Side-chain swaps in a minibinder for the ferric uptake regulation protein

The target, the ferric uptake regulation protein from Pseudomonadota: MNTLNIAFPLERSEVVSLLQHFKISPTRQRVEIAEFLFQRPQHLSAEKILDGVTRDGNRVSRATVYNTMGLFSNKGVVREVLIDRERVFYDSNPEVHQHLYNVDTGELTDVYDAEVEMIAEPELPEGLKIIDTDIVYKVTSK

The starting binder, 65 residues long: MKLPAIEVPFKAEQENPDGRISIVDLIAELADDGSLRVVNAYERAPDEPDREPVDPEGYTLPVRR

Structure prediction before any mutation:
């Protein structure tokens, strides 16, 4: 699912238009979260998003951030990179599909030039449609 | 010393028999021979942030040559 051509940072009016394009009501808190996300291409955990939105002076609850990020991901505003059940990153840069995850630091970084050969689309049970995929290289610090 | 591992997360929409839509996340390990083995699977409603683990055995992914 491709987004519009995004020139970071997005201003508030551009964020509102982006959300409306993805058929998301641009409530105040959703706009505040998206403003933070679209300051630059970045990939952040929900905890880091909460911290950043709060540091910008906005009052949002943990539950609001988590629910909003689920909505954004489901609608295609951001991409999720799932490491495990409890470690999810939200990526505002739709063009990167390979990442390095450092198991010692917990940091996720983009991979632009390395690639695994394309994996054939798997045959899935009836009713299941792949909407996104990624490649995650798990690394350690030296 | 840790060896690097390559995982391939897939996100999918599932239309259930009752008409509900679910989000299914599959985490597959890429083996040295190019095969994929689903090691974790999770399911949630689209508006729900929490994922419930489900049995990965029900998913089959093709072997890459």
């Amino acid at each position: 699912m491709n987004t519009l051509n995004i020139a970071f940072p997005l201003e508030r009016s551009e964020v509102v238009s982006l959300l409306q394009h993805f058929k998301i009501s641009p409530t105040r808190q959703r706009v505040e979260i998206a403003e933070f996300l679209f300051q630059r291409p970045q990939h952040l955990s929900a905890e880091k998003i909460l911290d950043g939105v709060t540091r910008d002076g906005n009052r949002v609850s943990r539950a609001t951030v988590y629910n909003t990020m689920g909505l954004f991901s489901n609608k295609g505003v951001v991409r999720e990179v799932l490491i495990d059940r409890e470690r999810v990153f939200y990526d505002s840069n739709p063009e990167v599909h390979q990442h390095l995850y450092n198991v010692d630091t917990g940091e996720l970084t983009d991979v632009y030039d390395a690639e695994v050969e394309m994996i054939a689309e798997p045959e899935l049970p009836e009713g299941l449609k792949i909407i996104d995929t990624d490649i995650v290289y798990k690394v350690t610090s030296k | 010393m840790k060896l690097p591992a390559i995982e391939v997360p897939f996100k999918a929409e599932q239309e259930n028999p009752d008409g509900r839509i679910s989000i299914v996340d599959l985490i597959a390990e890429l083996a040295d021979d190019g095969s994929l083995r689903v090691v974790n699977a999770y399911e949630r409603a689209p508006d729900e942030p929490d994922r419930e683990p489900v049995d990965p055995e029900g998913y089959t992914l093709p072997v890459r040559r």

The binder's first strand runs alongside the target's G127 to K138, pairing with it through backbone hydrogen bonds. Its other strands and loops reach target residues including E80, L82, R85 and Y66. All structures and effects on binding here are computed, not measured. Each design is compared with the reference, the best design so far, and swaps always name binder residues.

1. Problem: What does A12W+Y59M do to the starting design? Solution: It comes out behind in the prediction and is dropped. A12, on the first strand, and Y59, in a loop, both rest against the target's L128. The variant cannot be placed reliably, so its contacts are unknown. Tryptophan may be too bulky here, but the two swaps cannot be separated.

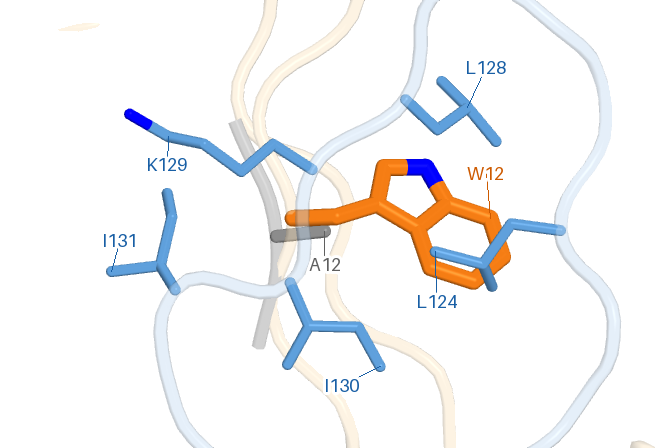
A12W near the target's L128 and I130, with the old side chain gray, the new one orange and target residues blue. The close-ups each come from a single predicted structure, whose polar contacts are dashed; the text goes by what most predictions agree on, which may be fewer bonds.

2. Problem: How does K11E fare? Solution: It is predicted to weaken binding, so the reference stays. K11, on the first strand, makes a salt bridge to the target's E80 and a hydrogen bond to its S73. Glutamate keeps the backbone pairing but loses both, and the binder's R44 also loses its bridge to E80. Repulsion between the neighbouring acids E11 and E80 is a likely cause.

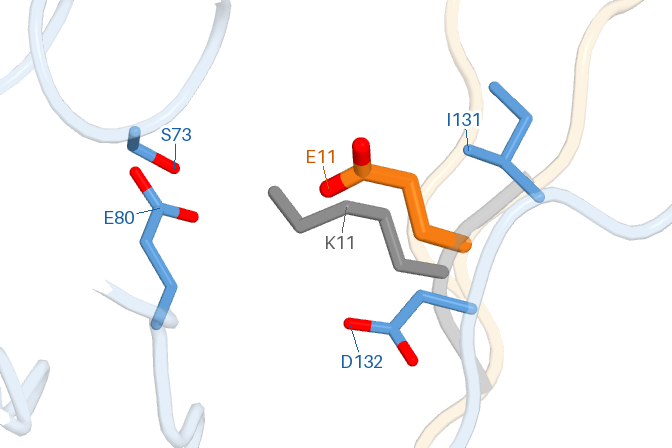
K11E beside the target's S73, E80, I131 and D132.

3. Problem: What follows from K2R+L30T+Y42L? Solution: The design falls behind in the prediction and is set aside. Y42, on the third strand, lies against the target's L82 and R85, while K2 and L30 have no lasting target contact. Losing the aromatic ring could matter, as could disturbing the binder's fold, but no dependable complex emerges to tell.

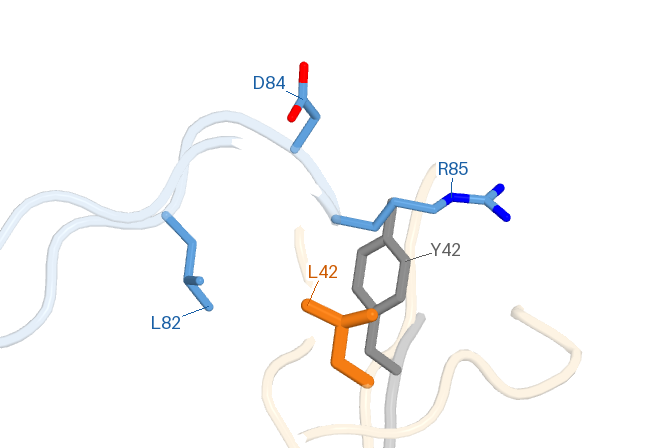
Y42L with the target's L82, D84 and R85.

4. Problem: Does I23Y+P62N make a difference? Solution: Predicted binding is about the same, and neither swap is kept. On the second strand, I23 grazes the target's N74, whereas tyrosine reaches both N74 and I131. In a loop, N62 loses proline's faint contact with the target's E123. The binder's K11 gains a hydrogen bond to N74 while its A12 leaves the target's L128, so gains and losses may cancel.

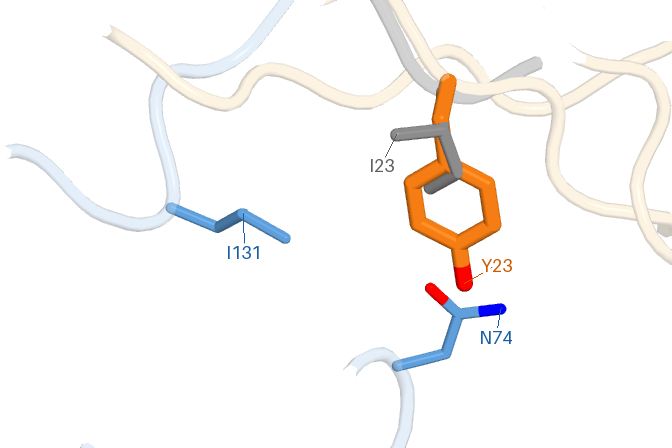
I23Y next to the target's N74 and I131.

5. Problem: What is the effect of L61N? Solution: The design draws level in the prediction and is not adopted. The loop residue L61 sits against the target's P122 and L124, while asparagine only brushes its E123. This hydrophobic contact appears dispensable.

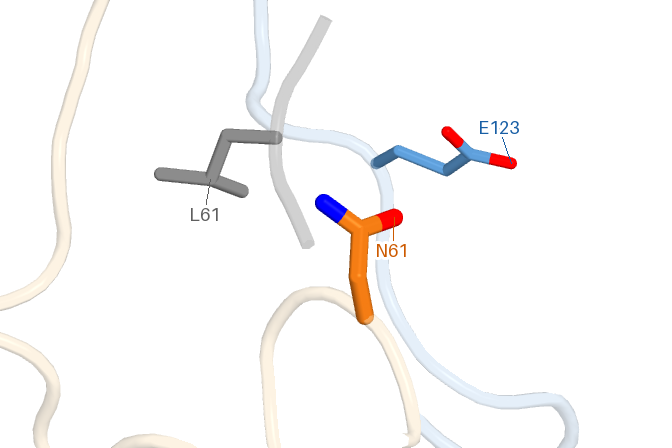
L61N near the target's E123, with the old binder laid onto the new pose.

6. Problem: Where does K2V+V8P+P9A land? Solution: It ties with the reference in the prediction and goes no further. On the first strand, P8 rests on the target's I119, which valine only skims. A9 keeps the backbone pairing with the target's D134, but loses proline's packing on D134 and V136 and its hydrogen bond to T133. Position 2 makes no stable contact either way. One packing contact may simply replace another.

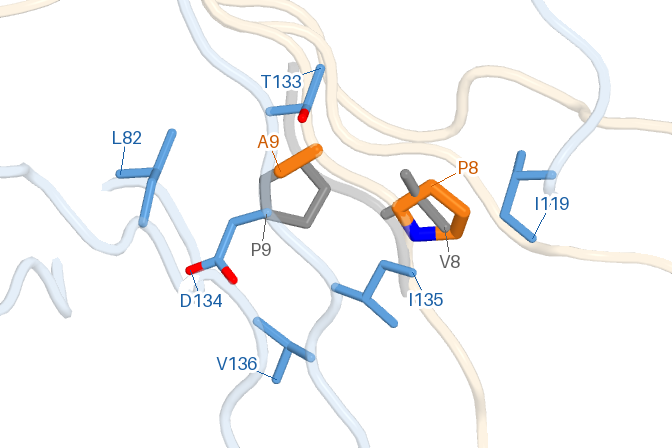
P9A and V8P with the target's I119, D134 and V136.

7. Problem: What happens with P4L? Solution: It is predicted to strengthen binding and becomes the reference. P4, early in the first strand, hardly meets the target's K138. Leucine forms a backbone hydrogen bond with K138 and nestles against the target's V103, V139 and T140. The binder's M1, K2 and L3 also engage the target, at L100, T140 and Y137 respectively. Proline has no backbone NH to donate, so replacing it probably lets the strand pairing extend.

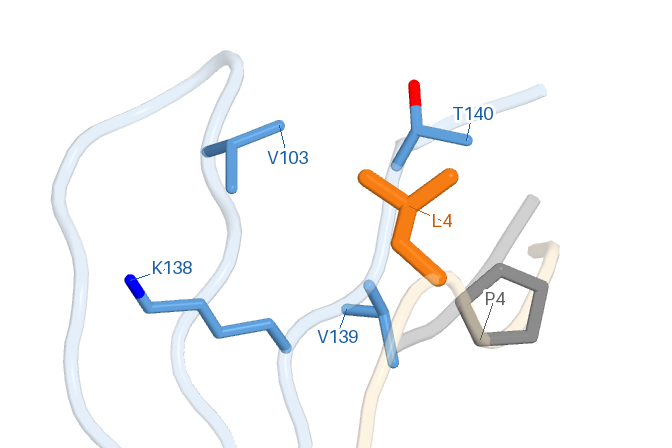
P4L among the target's V103, K138, V139 and T140.

8. Problem: How does L3P+E13P+R64N compare? Solution: It comes out far behind in the prediction and is discarded. P3 still touches the target's Y137 and P13 its I131, but position 13 loses its backbone bond to the target's K129, and the binder's M1 and K2 lose contacts with L100 and T140. N64, in the tail, only grazes the target's A120. Prolines plausibly interrupt the paired strand, though no single swap is isolated.

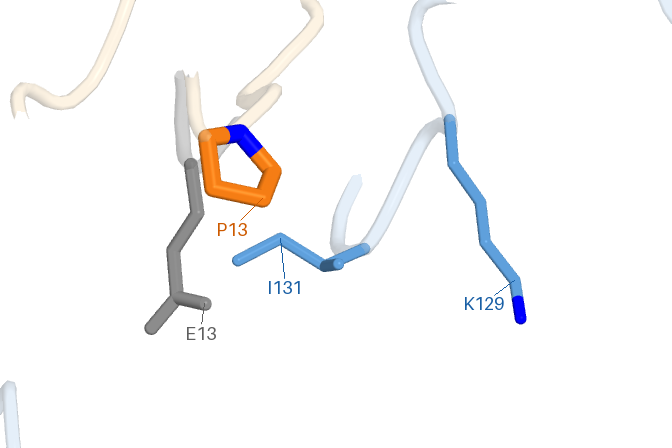
E13P beside the target's K129 and I131.

9. Problem: What does K11R+E13S+D47N bring? Solution: The prediction shows no real change, and the reference stands. R11 keeps the hydrogen bond to the target's S73 but not the salt bridge to its E80. S13 preserves the backbone bond to the target's K129, and N47, in a loop, newly meets its L71. The binder's E15 loses its pairing with the target's G127. The bridge from position 11 does not seem essential.

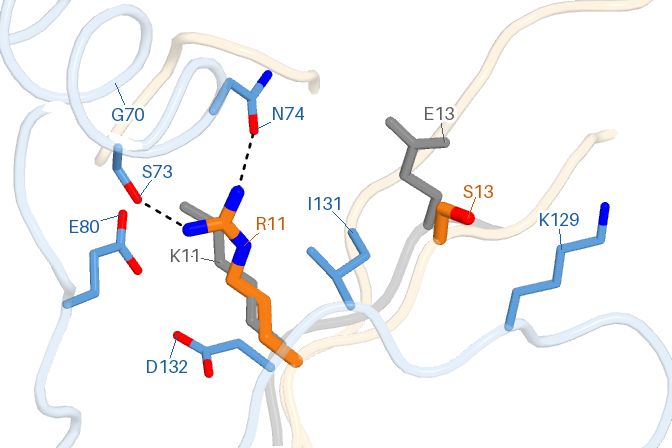
K11R and E13S with the target's S73, E80, K129 and I131.

10. Problem: How does L4E+F10L+E57G turn out? Solution: Predicted binding holds steady, and the swaps are not kept. E4 trades leucine's packing on the target's V103 and V139 for a hydrogen bond to T140, retaining the backbone bond to K138. L10 still meets the target's P122 and T133 but, unlike phenylalanine, misses I130. Loop position 57 stays clear of the target. The result suggests that backbone pairing matters more than hydrophobicity at position 4.

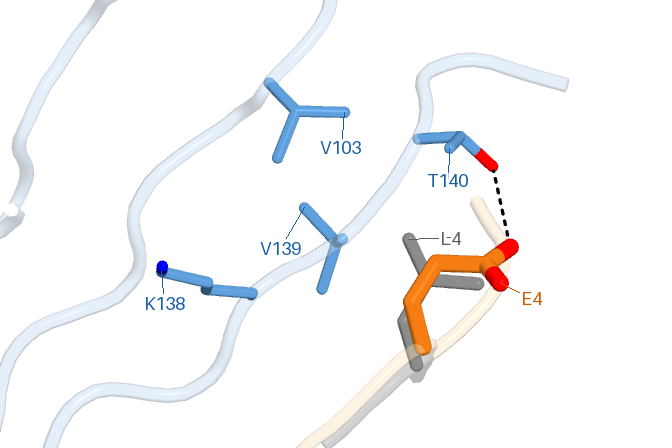
L4E among the target's V103, K138, V139 and T140.

11. Problem: What comes of L4N+I6Y+I23M? Solution: It is predicted to weaken binding greatly and is dropped. N4 loses leucine's packing and its backbone bond to the target's K138, while the binder's M1 and K2 slip off L100 and T140. Y6 keeps the contact with the target's Y137 and adds V116. M23, like isoleucine, just skims the target's I131. The strand's start seems to loosen, whether from asparagine's low preference for strands or tyrosine's bulk.

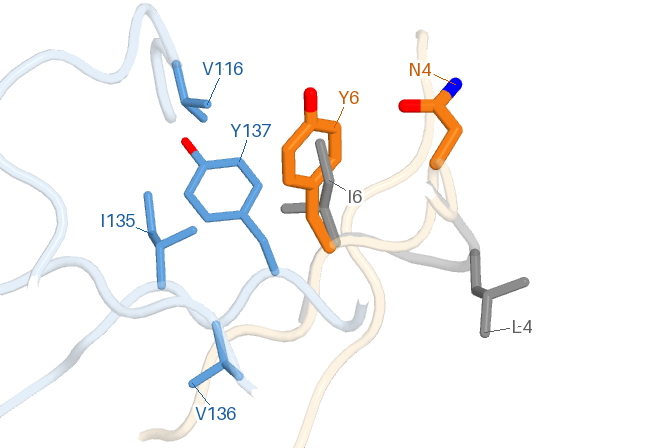
L4N and I6Y near the target's V116 and Y137, with the old binder laid onto the new pose.

12. Problem: Does L3V+V8A+E13V shift the outcome? Solution: The design finishes even in the prediction, leaving the reference in place. The smaller V3 and A8 give up packing on the target's Y137 and I119, respectively, while the binder's A12 gains contact with the target's I130. V13 keeps glutamate's backbone bond to the target's K129 and its packing on I131. These first-strand positions appear to tolerate several side chains.

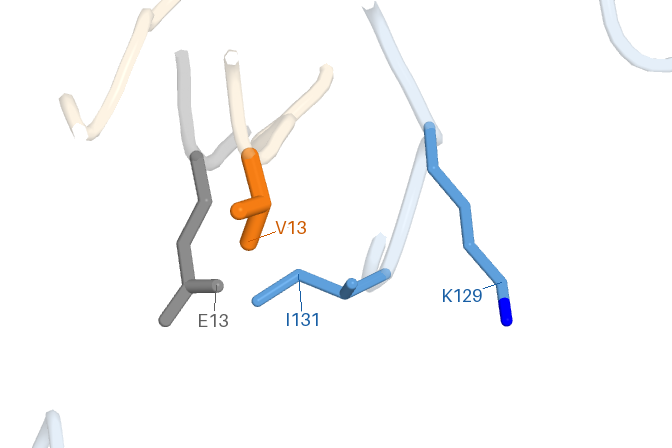
E13V beside the target's K129 and I131.

13. Problem: What is the result of L3G+V24D? Solution: The design lands far behind in the prediction and is set aside. L3 lies against the target's Y137, and V24, on the second strand, against its L128. The variant has no trustworthy placement. Glycine may make the first strand too flexible, and aspartate brings charge to a hydrophobic contact, but either explanation is an inference.

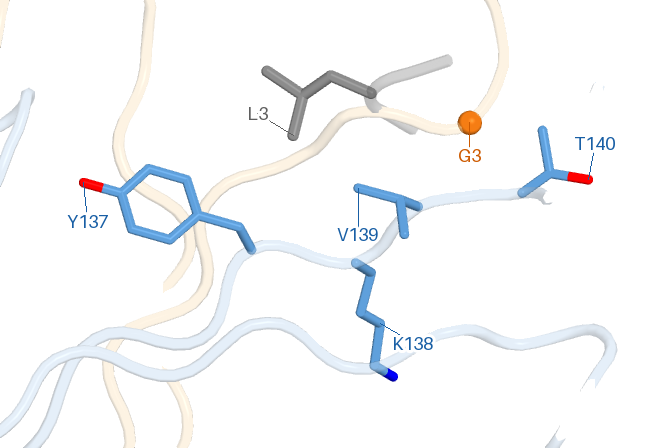
L3G near the target's Y137, with the variant laid onto the earlier design's pose.

14. Problem: What does E7D do? Solution: Predicted binding is essentially unchanged, so the reference stays. On the first strand, aspartate keeps glutamate's backbone bond to the target's V136, along with its packing and salt bridge with K138. The shorter acid appears to reach well enough.

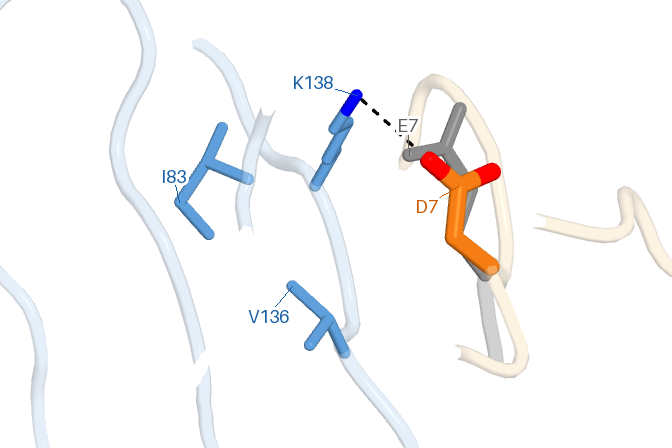
E7D with the target's I83, V136 and K138.

15. Problem: How does E7D+P49Y fare? Solution: It comes out ahead in the prediction, and both swaps enter the reference. D7 again preserves glutamate's contacts. In a loop, P49 only brushes the target's Y66 and N67, whereas tyrosine packs against A46, Y66 and Y90 and makes a backbone hydrogen bond to N67. The binder's R44 gains a hydrogen bond to the target's G70 backbone, and its I23 settles against N74. Since E7D alone is neutral, the gain probably comes from tyrosine fitting this partly aromatic patch.

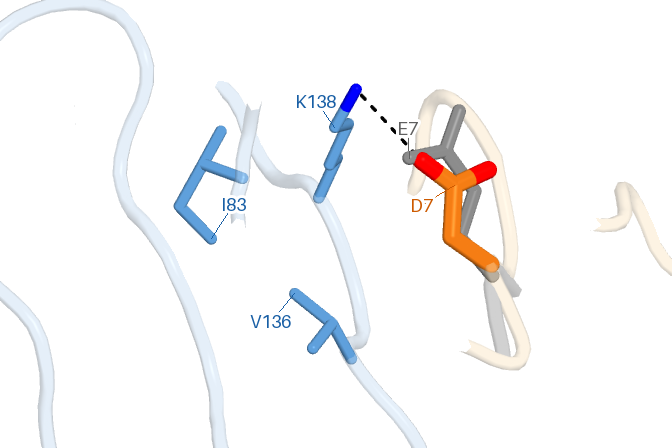
E7D alongside the target's I83, V136 and K138.

16. Problem: What follows from E52Q+R65W? Solution: The prediction is a draw, and neither swap is carried forward. In a loop, Q52 replaces a salt bridge to the target's R85 with a hydrogen bond. At the binder's end, where arginine has no lasting contact, W65 lies across the target's V116, E117, M118 and I135. The contacts do not explain why this added surface brings no net gain.

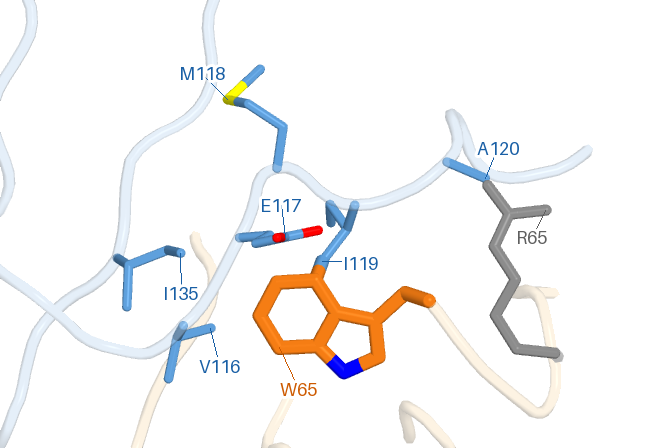
R65W near the target's V116, M118 and I135, with the old binder laid onto the new pose.

17. Problem: Where does M1Q+P9L+K11L land? Solution: It is predicted to strengthen binding and takes over as the reference. L9 keeps the backbone pairing with the target's D134 and extends proline's packing to V81 and L82. L11 gives up the salt bridge to the target's E80 but stays on I131. Q1 keeps the target's V139 and loses L100. The binder's P46 and R51 gain hydrogen bonds to the target's N74 and Y90, respectively. Fuller hydrophobic packing may help, but the credit belongs to the set.

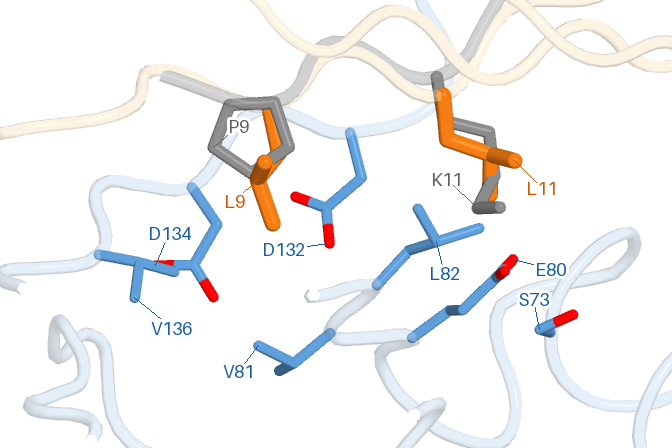
P9L and K11L with the target's E80, V81, L82 and V136.

18. Problem: What is the effect of L11A+E48F? Solution: The design comes out behind in the prediction and is not kept. A11 retains leucine's backbone bonds and contact with the target's I131. In a loop, F48 presses on the target's G70 and N74, where glutamate only grazes N67 and G70. The binder's R44 loses G70 and its I23 loses N74, so the ring may crowd them out, though alanine's smaller size could also contribute.

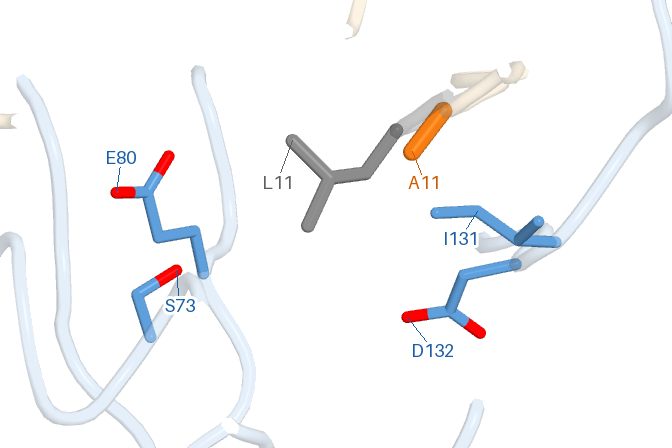
L11A beside the target's S73, E80, I131 and D132.

19. Problem: What happens with F10M? Solution: Predicted binding weakens, and the reference stands. F10, on the first strand, fits among the target's P122, I130 and T133, but methionine holds only I130. The binder's R44 shifts from the target's G70 to N74, which I23 leaves. As the earlier design containing F10L keeps P122 and T133 and ties, filling that space may matter more than aromaticity.

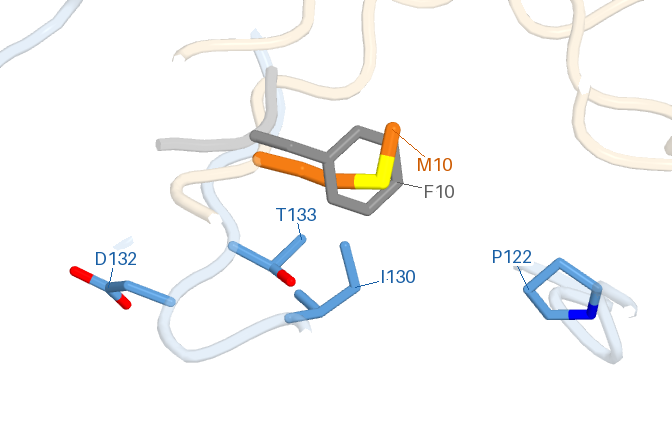
F10M among the target's P122, I130, D132 and T133.

The best design overall carries M1Q+P4L+E7D+P9L+K11L+P49Y. It comes out far ahead of the start in the prediction, with a confidently modelled interface.

Its sequence: QKLLAIDVLFLAEQENPDGRISIVDLIAELADDGSLRVVNAYERAPDEYDREPVDPEGYTLPVRR

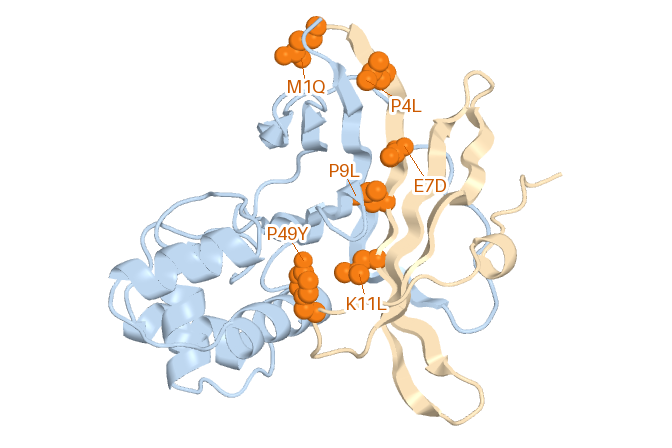
The whole final complex, with the target pale blue, the binder pale orange and side chains that differ from the start as orange spheres.

For this target, the predictions favor a long binder strand, from about position 2 to 15, paired with the target's backbone from T140 to G127. Position 4 needs to hold its backbone bond to the target's K138, as leucine and glutamate both do. Either acid at position 7 can bridge to K138. Leucines at 9 and 11 suit the target's V81, L82, V136 and I131, although they are tested only as part of a set. Position 10 favors phenylalanine, or perhaps leucine, against the target's P122 and T133.

Away from that strand, the predictions favor tyrosine at binder position 49, against the target's A46, Y66 and Y90. The binder's R44 and R51 offer positive charge to the target's E80, and its Y42 covers L82 and R85. Positions 61 and 65 appear to matter little.

The clearest things to avoid are glutamate at 11, methionine at 10 and proline at 4. Combined swaps also caution against proline at 3 or 13, glycine at 3, asparagine at 4 with tyrosine at 6, a bulky ring at 48, and charge or great bulk facing the target's L128.